Mutating an antibody against a ferredoxin-type protein

The target is a 2Fe-2S ferredoxin-type domain-containing protein from Pseudobdellovibrionaceae.

Target sequence: MVSSKRLQIKGFFSALEITAGDNLLDTLNANNVGIYQSCGANGSCTTCRVFILKGLENCSPRTEIEAERADERGFEDNERLACQTQVFGDIEIEIVNLEIE

Starting antibody Fv, numbered sequentially along each chain: VH: QVQLQQPGAELVKPGASVKLSCKASGYLDDTDYIHWVKQRPGRGLEWIGRIYVSSRLIKYNEKFKSKATLTVDKPSSTAYMQLSSLTSEDSAVYYCARERFGIGTSEYYWGQGTTLTVSS VL: QAVVTQESALTTSPGETVTLTCRSSTGALITRYAVNWVQEKPDHLFTGLIGGTTYRIPGVPARFSGSLIGDKAALTITGAQTEDEAIYFCALDTPLRMVFGGGTKLTVL

Predicted starting complex, target first:
Amino acid sequence: MVSSKRLQIKGFFSALEITAGDNLLDTLNANNVGIYQSCGANGSCTTCRVFILKGLENCSPRTEIEAERADERGFEDNERLACQTQVFGDIEIEIVNLEIE
Amino acid sequence: QVQLQQPGAELVKPGASVKLSCKASGYLDDTDYIHWVKQRPGRGLEWIGRIYVSSRLIKYNEKFKSKATLTVDKPSSTAYMQLSSLTSEDSAVYYCARERFGIGTSEYYWGQGTTLTVSS
Amino acid sequence: QAVVTQESALTTSPGETVTLTCRSSTGALITRYAVNWVQEKPDHLFTGLIGGTTYRIPGVPARFSGSLIGDKAALTITGAQTEDEAIYFCALDTPLRMVFGGGTKLTVL
């Protein structure tokens, strides 16, 4: 449909491919990144937190539940819940909670 | 051209704590990371940890998690590492390094190191 | 955990091409994560050369290049100079930690 976009993760060599409008958490899971998601991707927890290092303007606005979490926890402007974020352009992120080998 | 400035030497007594500084000559950007690295003669380099300047998110080498504490003061463009409960094993040269992260364009700029001597 | 391995020493001559390698105990880590290269010269002078496995940092001479060769990261010096005699470290940069190799002492005779 539209051309693929680039998702770069701090510490990864290659950017991952993401299609405009895709959910960020779903993309990370499909690429076996190992991001934590203790609440089943519904926004009720903050374990899927990421920082958008570049390309925040390419992310969907916070959902209502994400905005509530952000206000409660004092999130930075670029601190997002991956499960509540759609991506429409190139982005660079750091994952807060993840498991790697 | 960004330069990191570190004190050349520190002399401290066993059991004390020390706070090592790393001052950027330019302005620390929100996308910057500051790394800390330990070097002892003949022992290569050991990564201690890094701090993300924007959020203060820290990742530590587990070996140093109870030894080192990383902080950043953005207004003064200075990163700090505090080392606690010093022993002779902590005598080393300690470097800071600024990482400017980007898609495939990460850049690393090293300070000249602080020689820490822990001696009675 | 991951161990990063480099040649302990290499010898070359001015004008020759030399390649230093960097591998991990689990080979896939080198291709999945980023590798950077740093040069140490006498008096603890550290200069970053390569970031993101292949990106030559601004100001680094064009004779230095970073690449992947199979399951190893490589630093190639095309036309080595006498001033390139130094110790070269690679570091495996992952989302959780950075792991340095043991360093390669390059002698240019």

Every structure and binding outcome here is predicted, and none has been measured.

1. Q: What does VL T94V, in CDR-L3, do? A: The calculation is indifferent, so the starting design remains the parent. Valine swaps threonine's hydroxyl for a methyl and rests against target Ile100 just as threonine does. Some VH contacts drop away, and the greasier side chain brings no net benefit.

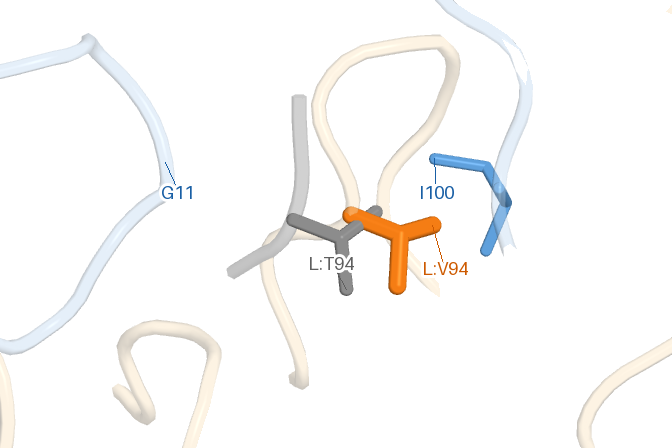
VL T94V beside target Gly11 and Ile100, with the old side chain gray, the new one orange and the target blue. Each close-up shows one of several predicted models, with close polar atoms joined by dashes; the text follows the consensus of the predictions, so the two can differ.

2. Q: How does VH G104D in CDR-H3 fare together with VL A34S in CDR-L1? A: The pair is favored by the calculation and becomes the parent. VH Gly104 only grazes target Gln8, whereas aspartate forms a salt bridge with target Arg6 and hydrogen bonds involving Gln8 and the Ala15 backbone. VL Ser34 keeps alanine's backbone hydrogen bond to target Gly11. The new charge pairing is the likelier cause, though neither mutation is tested alone.

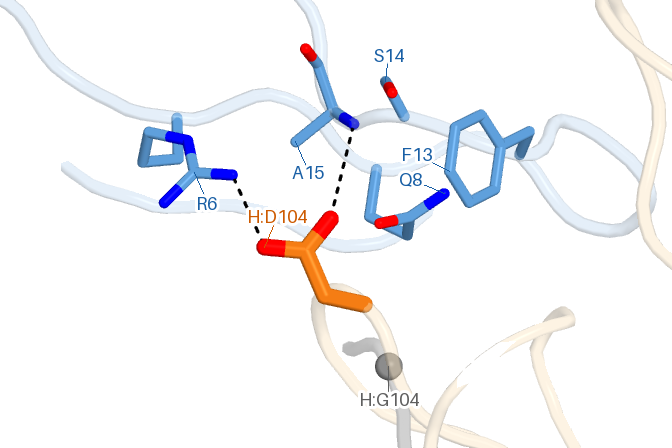
VH G104D with target Arg6, Gln8 and Ala15.

3. Q: What about VH K59E in CDR-H2 with VL R32A in CDR-L1? A: The calculation strongly disfavors this variant and cannot place it reliably on the target. In the parent, VH Lys59 hydrogen-bonds to the backbone of target Ile95 and Val96, while VL Arg32 lies against target Phe12 and bonds to the Asn32 backbone. Neither glutamate nor alanine has a side-chain donor for backbone carbonyls, so either mutation could be responsible.

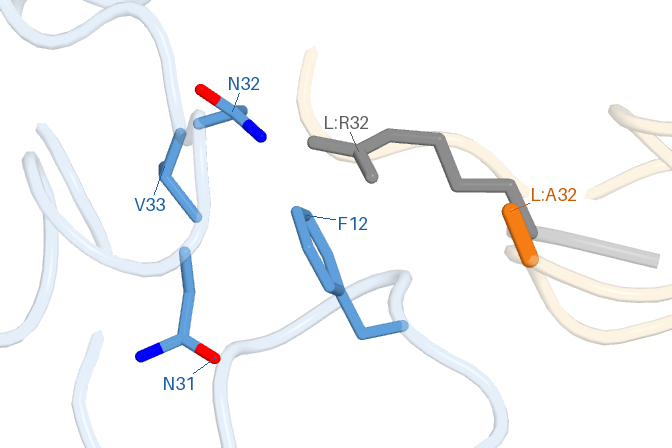
VL R32A near target Phe12 and Asn32.

4. Q: Does VH T31S, in CDR-H1, matter? A: It is neither favored nor disfavored, and the parent stays. Threonine leans on target Lys54, which serine, a methyl group smaller, hardly reaches. With small gains and losses elsewhere, this contact appears dispensable.

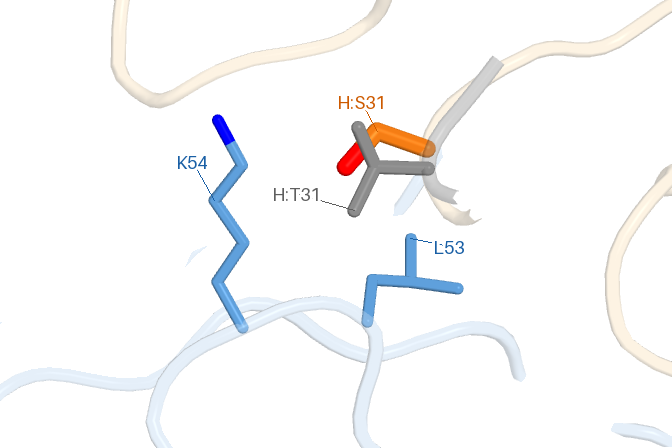
VH T31S beside target Leu53 and Lys54.

5. Q: What follows from VH R50F/S55N/F101A, spanning CDR-H2 and CDR-H3? A: This variant is heavily disfavored, with no dependable binding position. The parent's VH Arg50 forms a salt bridge with target Glu94, VH Ser55 touches target Phe51, and VH Phe101 covers target Gln8, Ile9, Lys10 and Leu53. Removing both a charge pair and a broad aromatic surface plausibly explains the result, but the blame cannot be divided.

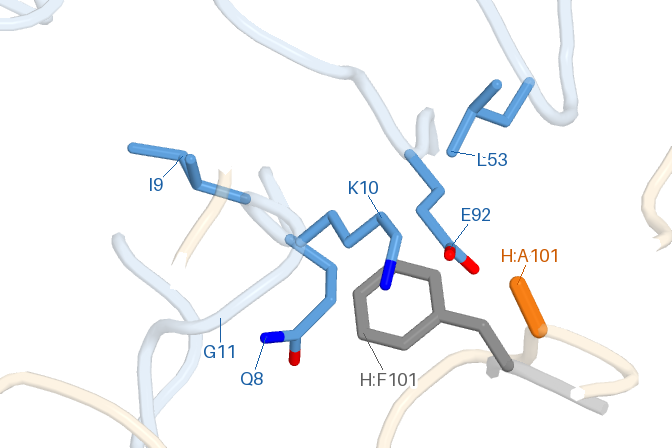
VH F101A among target Gln8, Ile9, Lys10 and Leu53.

6. Q: Where do VH L57V in CDR-H2 and VL R32Y in CDR-L1 lead? A: The calculation disfavors them. The shorter VH Val57 still meets target Phe51 but no longer reaches Glu94. VL Tyr32 preserves the contact with target Phe12 and the backbone bond to Phe13, yet loses arginine's hydrogen bond to the Asn32 backbone. Either loss may contribute.

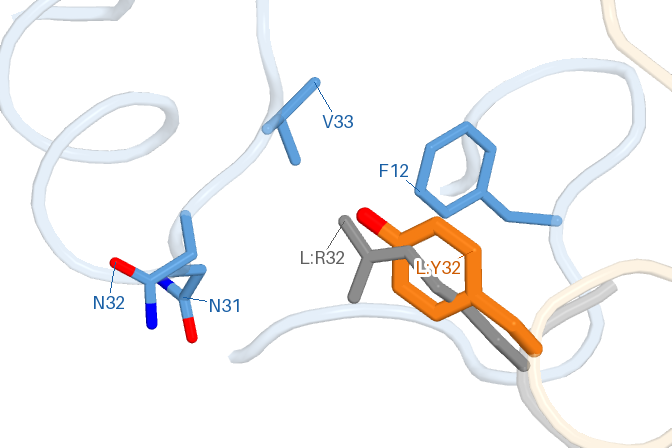
VL R32Y near target Phe12 and Asn32.

7. Q: How does VH Y52D/D104Q, in CDR-H2 and CDR-H3, do with VL T31M in CDR-L1? A: It is sharply disfavored, and its placement is uncertain. Aspartate replaces the VH Tyr52 ring that sits on hydrophobic target Leu53, and neutral VH Gln104 cannot form a salt bridge with target Arg6. VL Thr31 merely brushes target Phe13 in the parent, so the VH mutations are the stronger suspects.

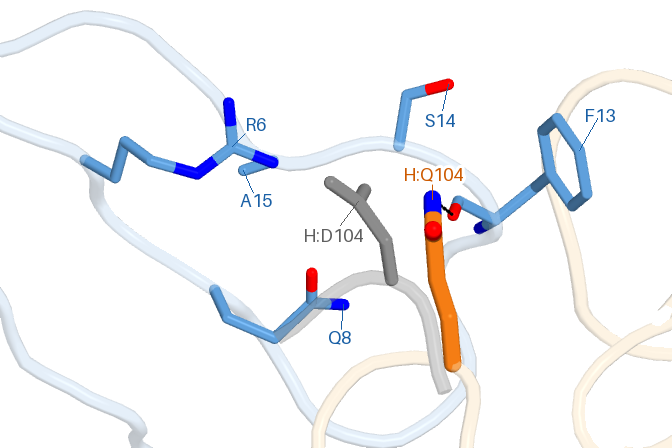
VH D104Q with target Arg6, Gln8 and Ala15.

8. Q: And VH T31Y/F101A/I103L, in CDR-H1 and CDR-H3? A: The set is disfavored by the calculation, which settles on no trustworthy complex. Tyrosine adds bulk where VH Thr31 meets target Lys54, and alanine again removes the VH Phe101 ring. Leucine shifts the branch point of VH Ile103, which fits against target Arg6, Gln8, Asp90 and Glu92. Lost shape complementarity is a reasonable guess, without a single culprit.

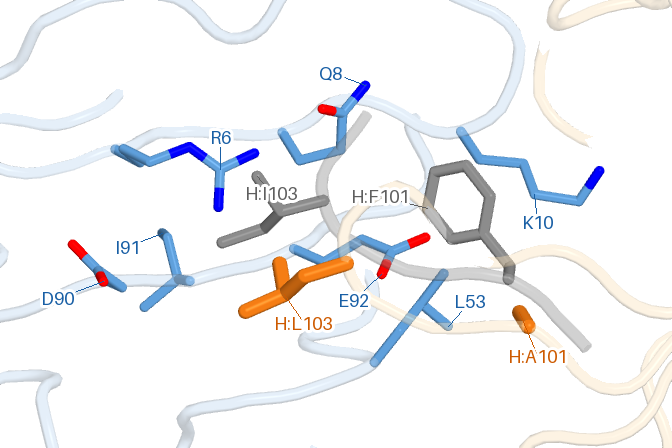
VH F101A/I103L facing target Arg6, Gln8, Lys10, Leu53 and Glu92.

9. Q: What happens with VH Y33K/I103V and VL Y33M, across CDR-H1, CDR-H3 and CDR-L1? A: The calculation disfavors them by a wide margin and leaves the binding geometry unresolved. VH Tyr33 normally touches target Lys10 and Leu53 and hydrogen-bonds to Glu94; a lysine here might pair with Glu94 but could also repel Lys10. Meanwhile, VL loses the ring lying over target Gly11 and Phe12, and VH Val103 offers less surface than isoleucine. These effects cannot be separated.

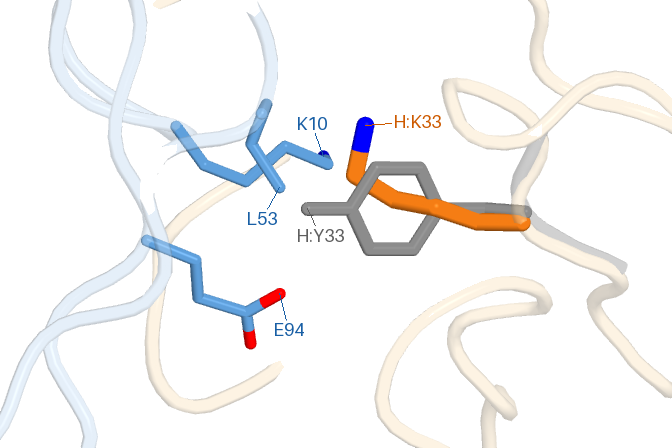
VH Y33K overlaid on the parent's pose, with target Lys10, Leu53 and Glu94.

10. Q: What comes of VH R100I in CDR-H3 with VL D93E in CDR-L3? A: This variant is favored and takes over as the parent. Neither arginine nor isoleucine at VH 100 makes lasting contact with the target, and VL Glu93 keeps aspartate's salt bridge to target Lys10. The longer acid may reach Lys10 more comfortably, or removing a nearby positive charge may help, but the contacts do not explain the gain.

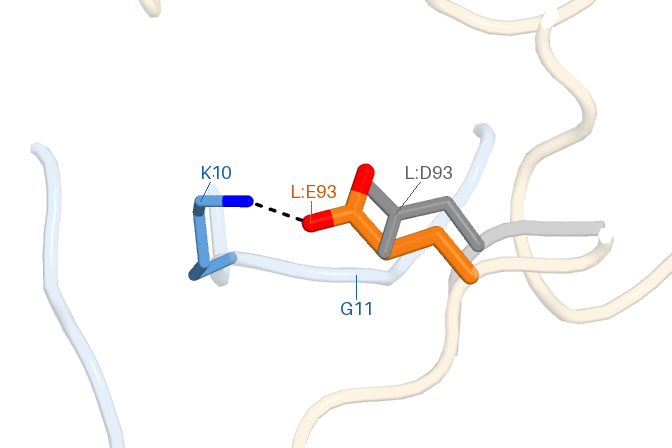
VL D93E beside target Lys10 and Gly11.

11. Q: How is VH Y52D/D104K, in CDR-H2 and CDR-H3, judged? A: It is strongly disfavored, and no convincing complex emerges. The parent's VH Tyr52 touches target Phe51 and Leu53 and hydrogen-bonds to Asn78; aspartate suits that largely hydrophobic patch poorly. VH Lys104 would put a positive charge opposite target Arg6. As in variant 7, both positions change together, so neither is individually implicated.

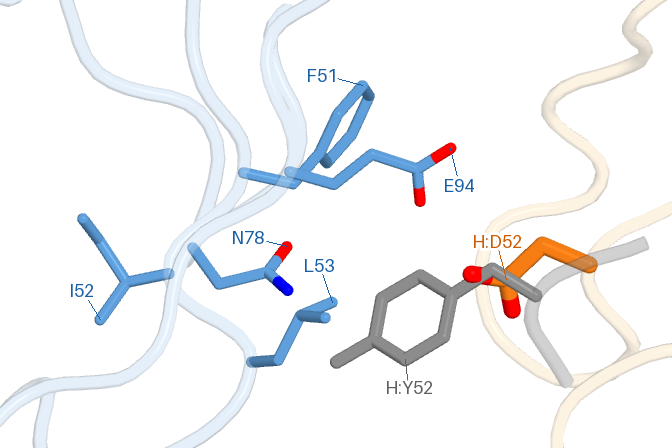
VH Y52D near target Phe51, Leu53 and Asn78.

12. Q: What does VH R50N, in CDR-H2, do by itself? A: The calculation disfavors it heavily. Arginine sits near the like-charged target Lys10 but forms a salt bridge with Glu94. The short, neutral asparagine loses that bridge and only skims Lys10, and VH Ile103 and Asp104 also give up contacts. The bridge seems worth much more than any relief from repulsion, which also fits the result with phenylalanine in variant 5.

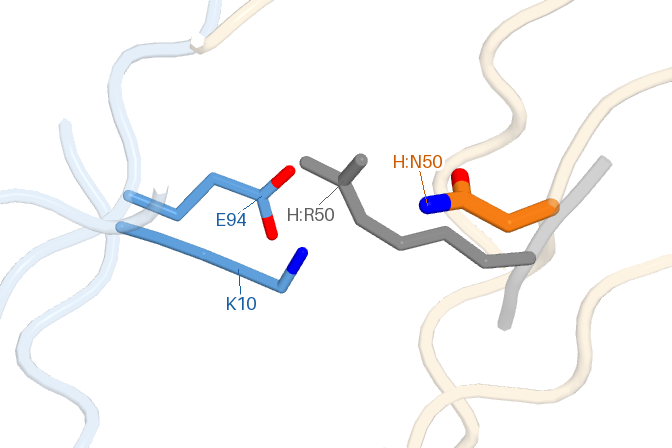
VH R50N with target Lys10 and Glu94.

13. Q: What is the effect of VH Y52R, also in CDR-H2? A: Arginine is favored by the calculation, giving a new parent. It gives up tyrosine's contacts with target Phe51 and Asn78, but its long chain stays against Leu53 and it hydrogen-bonds to that residue's backbone. VH Phe101 gains a backbone bond with target Lys54, and VH Asp104 regains its bond to Ala15. Better engagement of the strand carrying Leu53 and Lys54 may account for the gain.

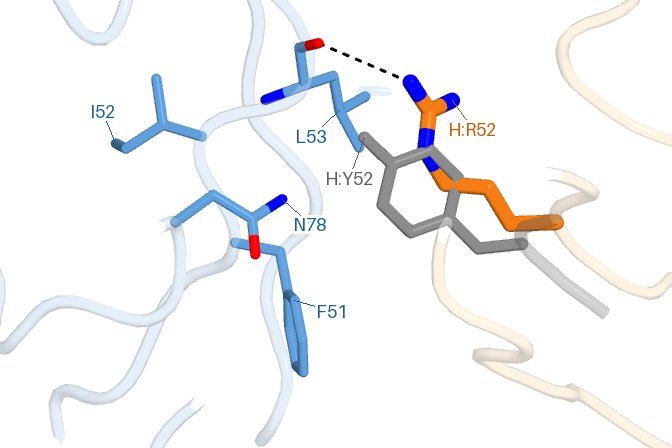
VH Y52R beside target Phe51, Leu53 and Asn78.

14. Q: What of VH L57Y/E99P, in CDR-H2 and CDR-H3, with VL R97S in CDR-L3? A: The combination is severely disfavored and cannot be positioned with any certainty. It removes the salt bridges from VH Glu99 to target Lys10 and from VL Arg97 to target Glu101. Proline may also distort CDR-H3, and tyrosine may crowd the space VH Leu57 fills beside target Phe51 and Glu94. Any of these could be costly.

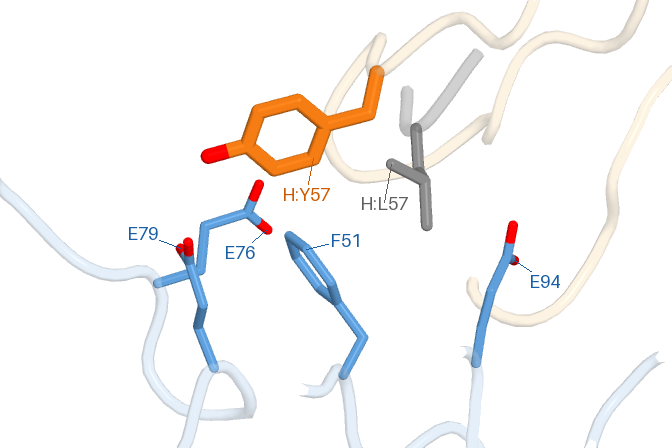
VH L57Y superimposed on the parent's pose, near target Phe51 and Glu94.

15. Q: Does VH D30T, in CDR-H1, change anything? A: The calculation has no real preference, so the parent is kept. Neither residue holds a contact with the target, which probably explains why the lost charge goes unnoticed.

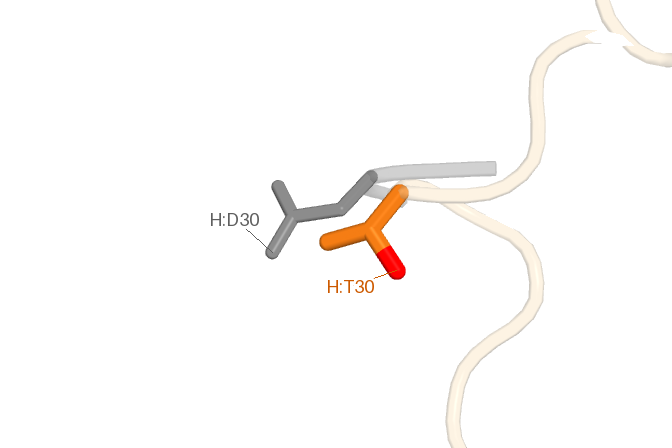
VH D30T, with no target residue close enough to draw.

16. Q: How does VH R52Y/L57I, within CDR-H2, compare? A: It comes out about level with the parent and is not carried forward. The restored VH Tyr52 now makes the same contact and backbone hydrogen bond with target Leu53 as arginine, suggesting that the interaction matters more than the positive charge. VH Ile57 matches leucine against target Phe51 and Glu94.

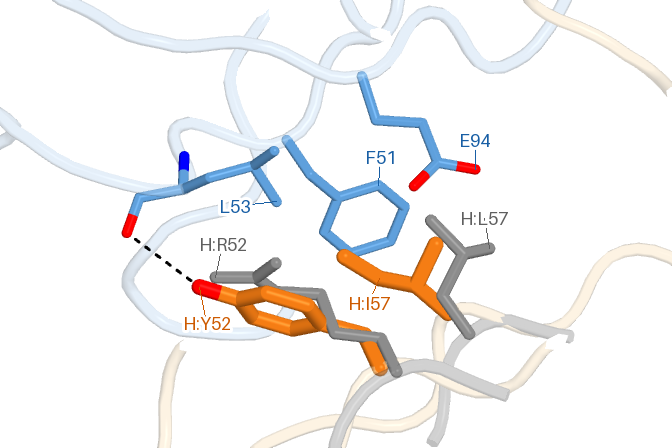
VH R52Y/L57I with target Phe51, Leu53 and Glu94.

17. Q: What about VH S55A in CDR-H2 with VL S34A in CDR-L1? A: Together they are disfavored by the calculation. VH Ala55 loses serine's faint contact with target Phe51 and Glu76. VL Ala34 retains the backbone bond to target Gly11, though VL Thr94 loses a hydrogen bond to target Glu101. These modest shifts do not reveal which missing hydroxyl matters.

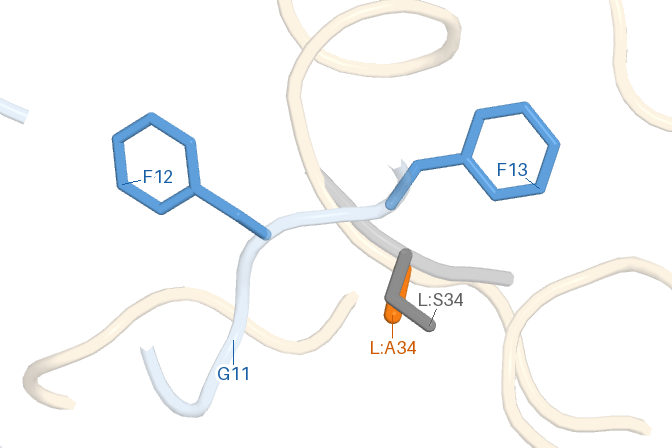
VL S34A next to target Gly11, Phe12 and Phe13.

18. Q: How does VH R52Y/S55V/L57I, all in CDR-H2, fare? A: The calculation favors it, and it becomes the parent. VH Tyr52 keeps the interactions with target Leu53, and VH Ile57 touches target Phe51 but no longer Glu94. VH Val55 settles against target Glu76, which serine scarcely reaches. Variant 16 differs only in lacking S55V and brings no gain, so valine earns the credit in this setting, probably by filling a small gap.

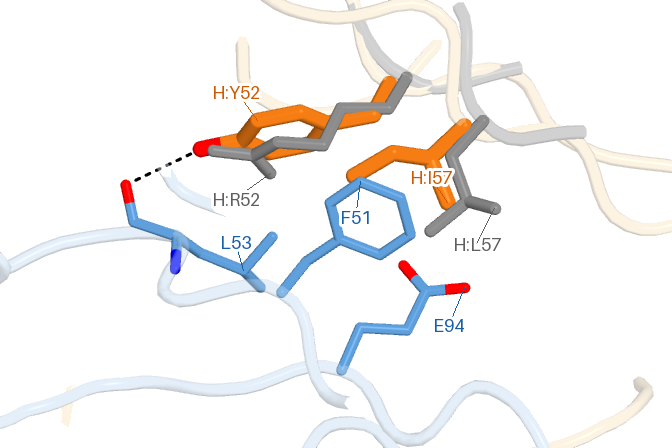
VH R52Y/L57I facing target Phe51, Leu53 and Glu94.

Variant 18 is the best design overall, strongly favored over the start and with a confidently predicted interface. It carries VH S55V/L57I/R100I/G104D and VL A34S/D93E, with VH 52 back at its original tyrosine.

Final sequence: VH: QVQLQQPGAELVKPGASVKLSCKASGYLDDTDYIHWVKQRPGRGLEWIGRIYVSVRIIKYNEKFKSKATLTVDKPSSTAYMQLSSLTSEDSAVYYCAREIFGIDTSEYYWGQGTTLTVSS VL: QAVVTQESALTTSPGETVTLTCRSSTGALITRYSVNWVQEKPDHLFTGLIGGTTYRIPGVPARFSGSLIGDKAALTITGAQTEDEAIYFCALETPLRMVFGGGTKLTVL

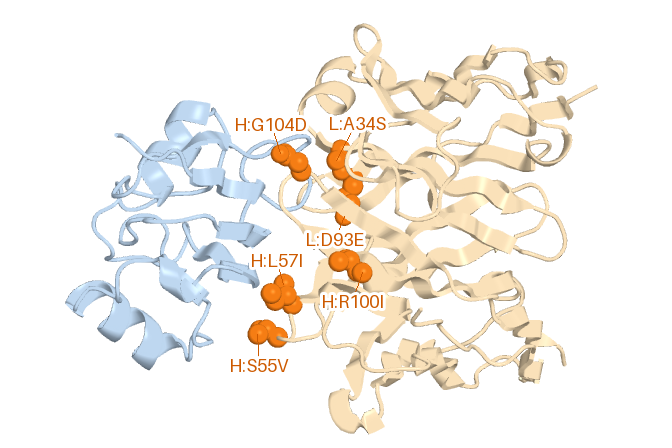
The whole final complex, with the target pale blue, the binder pale orange and side chains that differ from the start as orange spheres.

For this target, the predictions favor well-placed charge pairs. Target Glu94 calls for arginine at VH 50, the best-supported requirement, backed by VH Tyr33 and Lys59. Target Lys10 is met by acids at VH 99 and VL 93, and target Arg6 by aspartate at VH 104. At the edges, VH Asp32 pairs with target Lys54 and VL Arg97 with target Glu101.

They also favor close-fitting side chains around those pairs: tyrosine or arginine at VH 52 against target Leu53, valine at VH 55 by Glu76, leucine or isoleucine at VH 57 by Phe51, and VH Phe101 and Ile103 across the target's strands. VL Arg32, Tyr33 and Ser34 hold the target's Gly11 to Phe13 loop through backbone bonds and surface contact.

The clearest thing to avoid is losing the VH Arg50 salt bridge. The predictions also disfavor variants that remove the interface's aromatic rings, put aspartate at VH 52, or remove or reverse the charges at VH 59, 99 and 104, although that evidence comes only from combined mutations.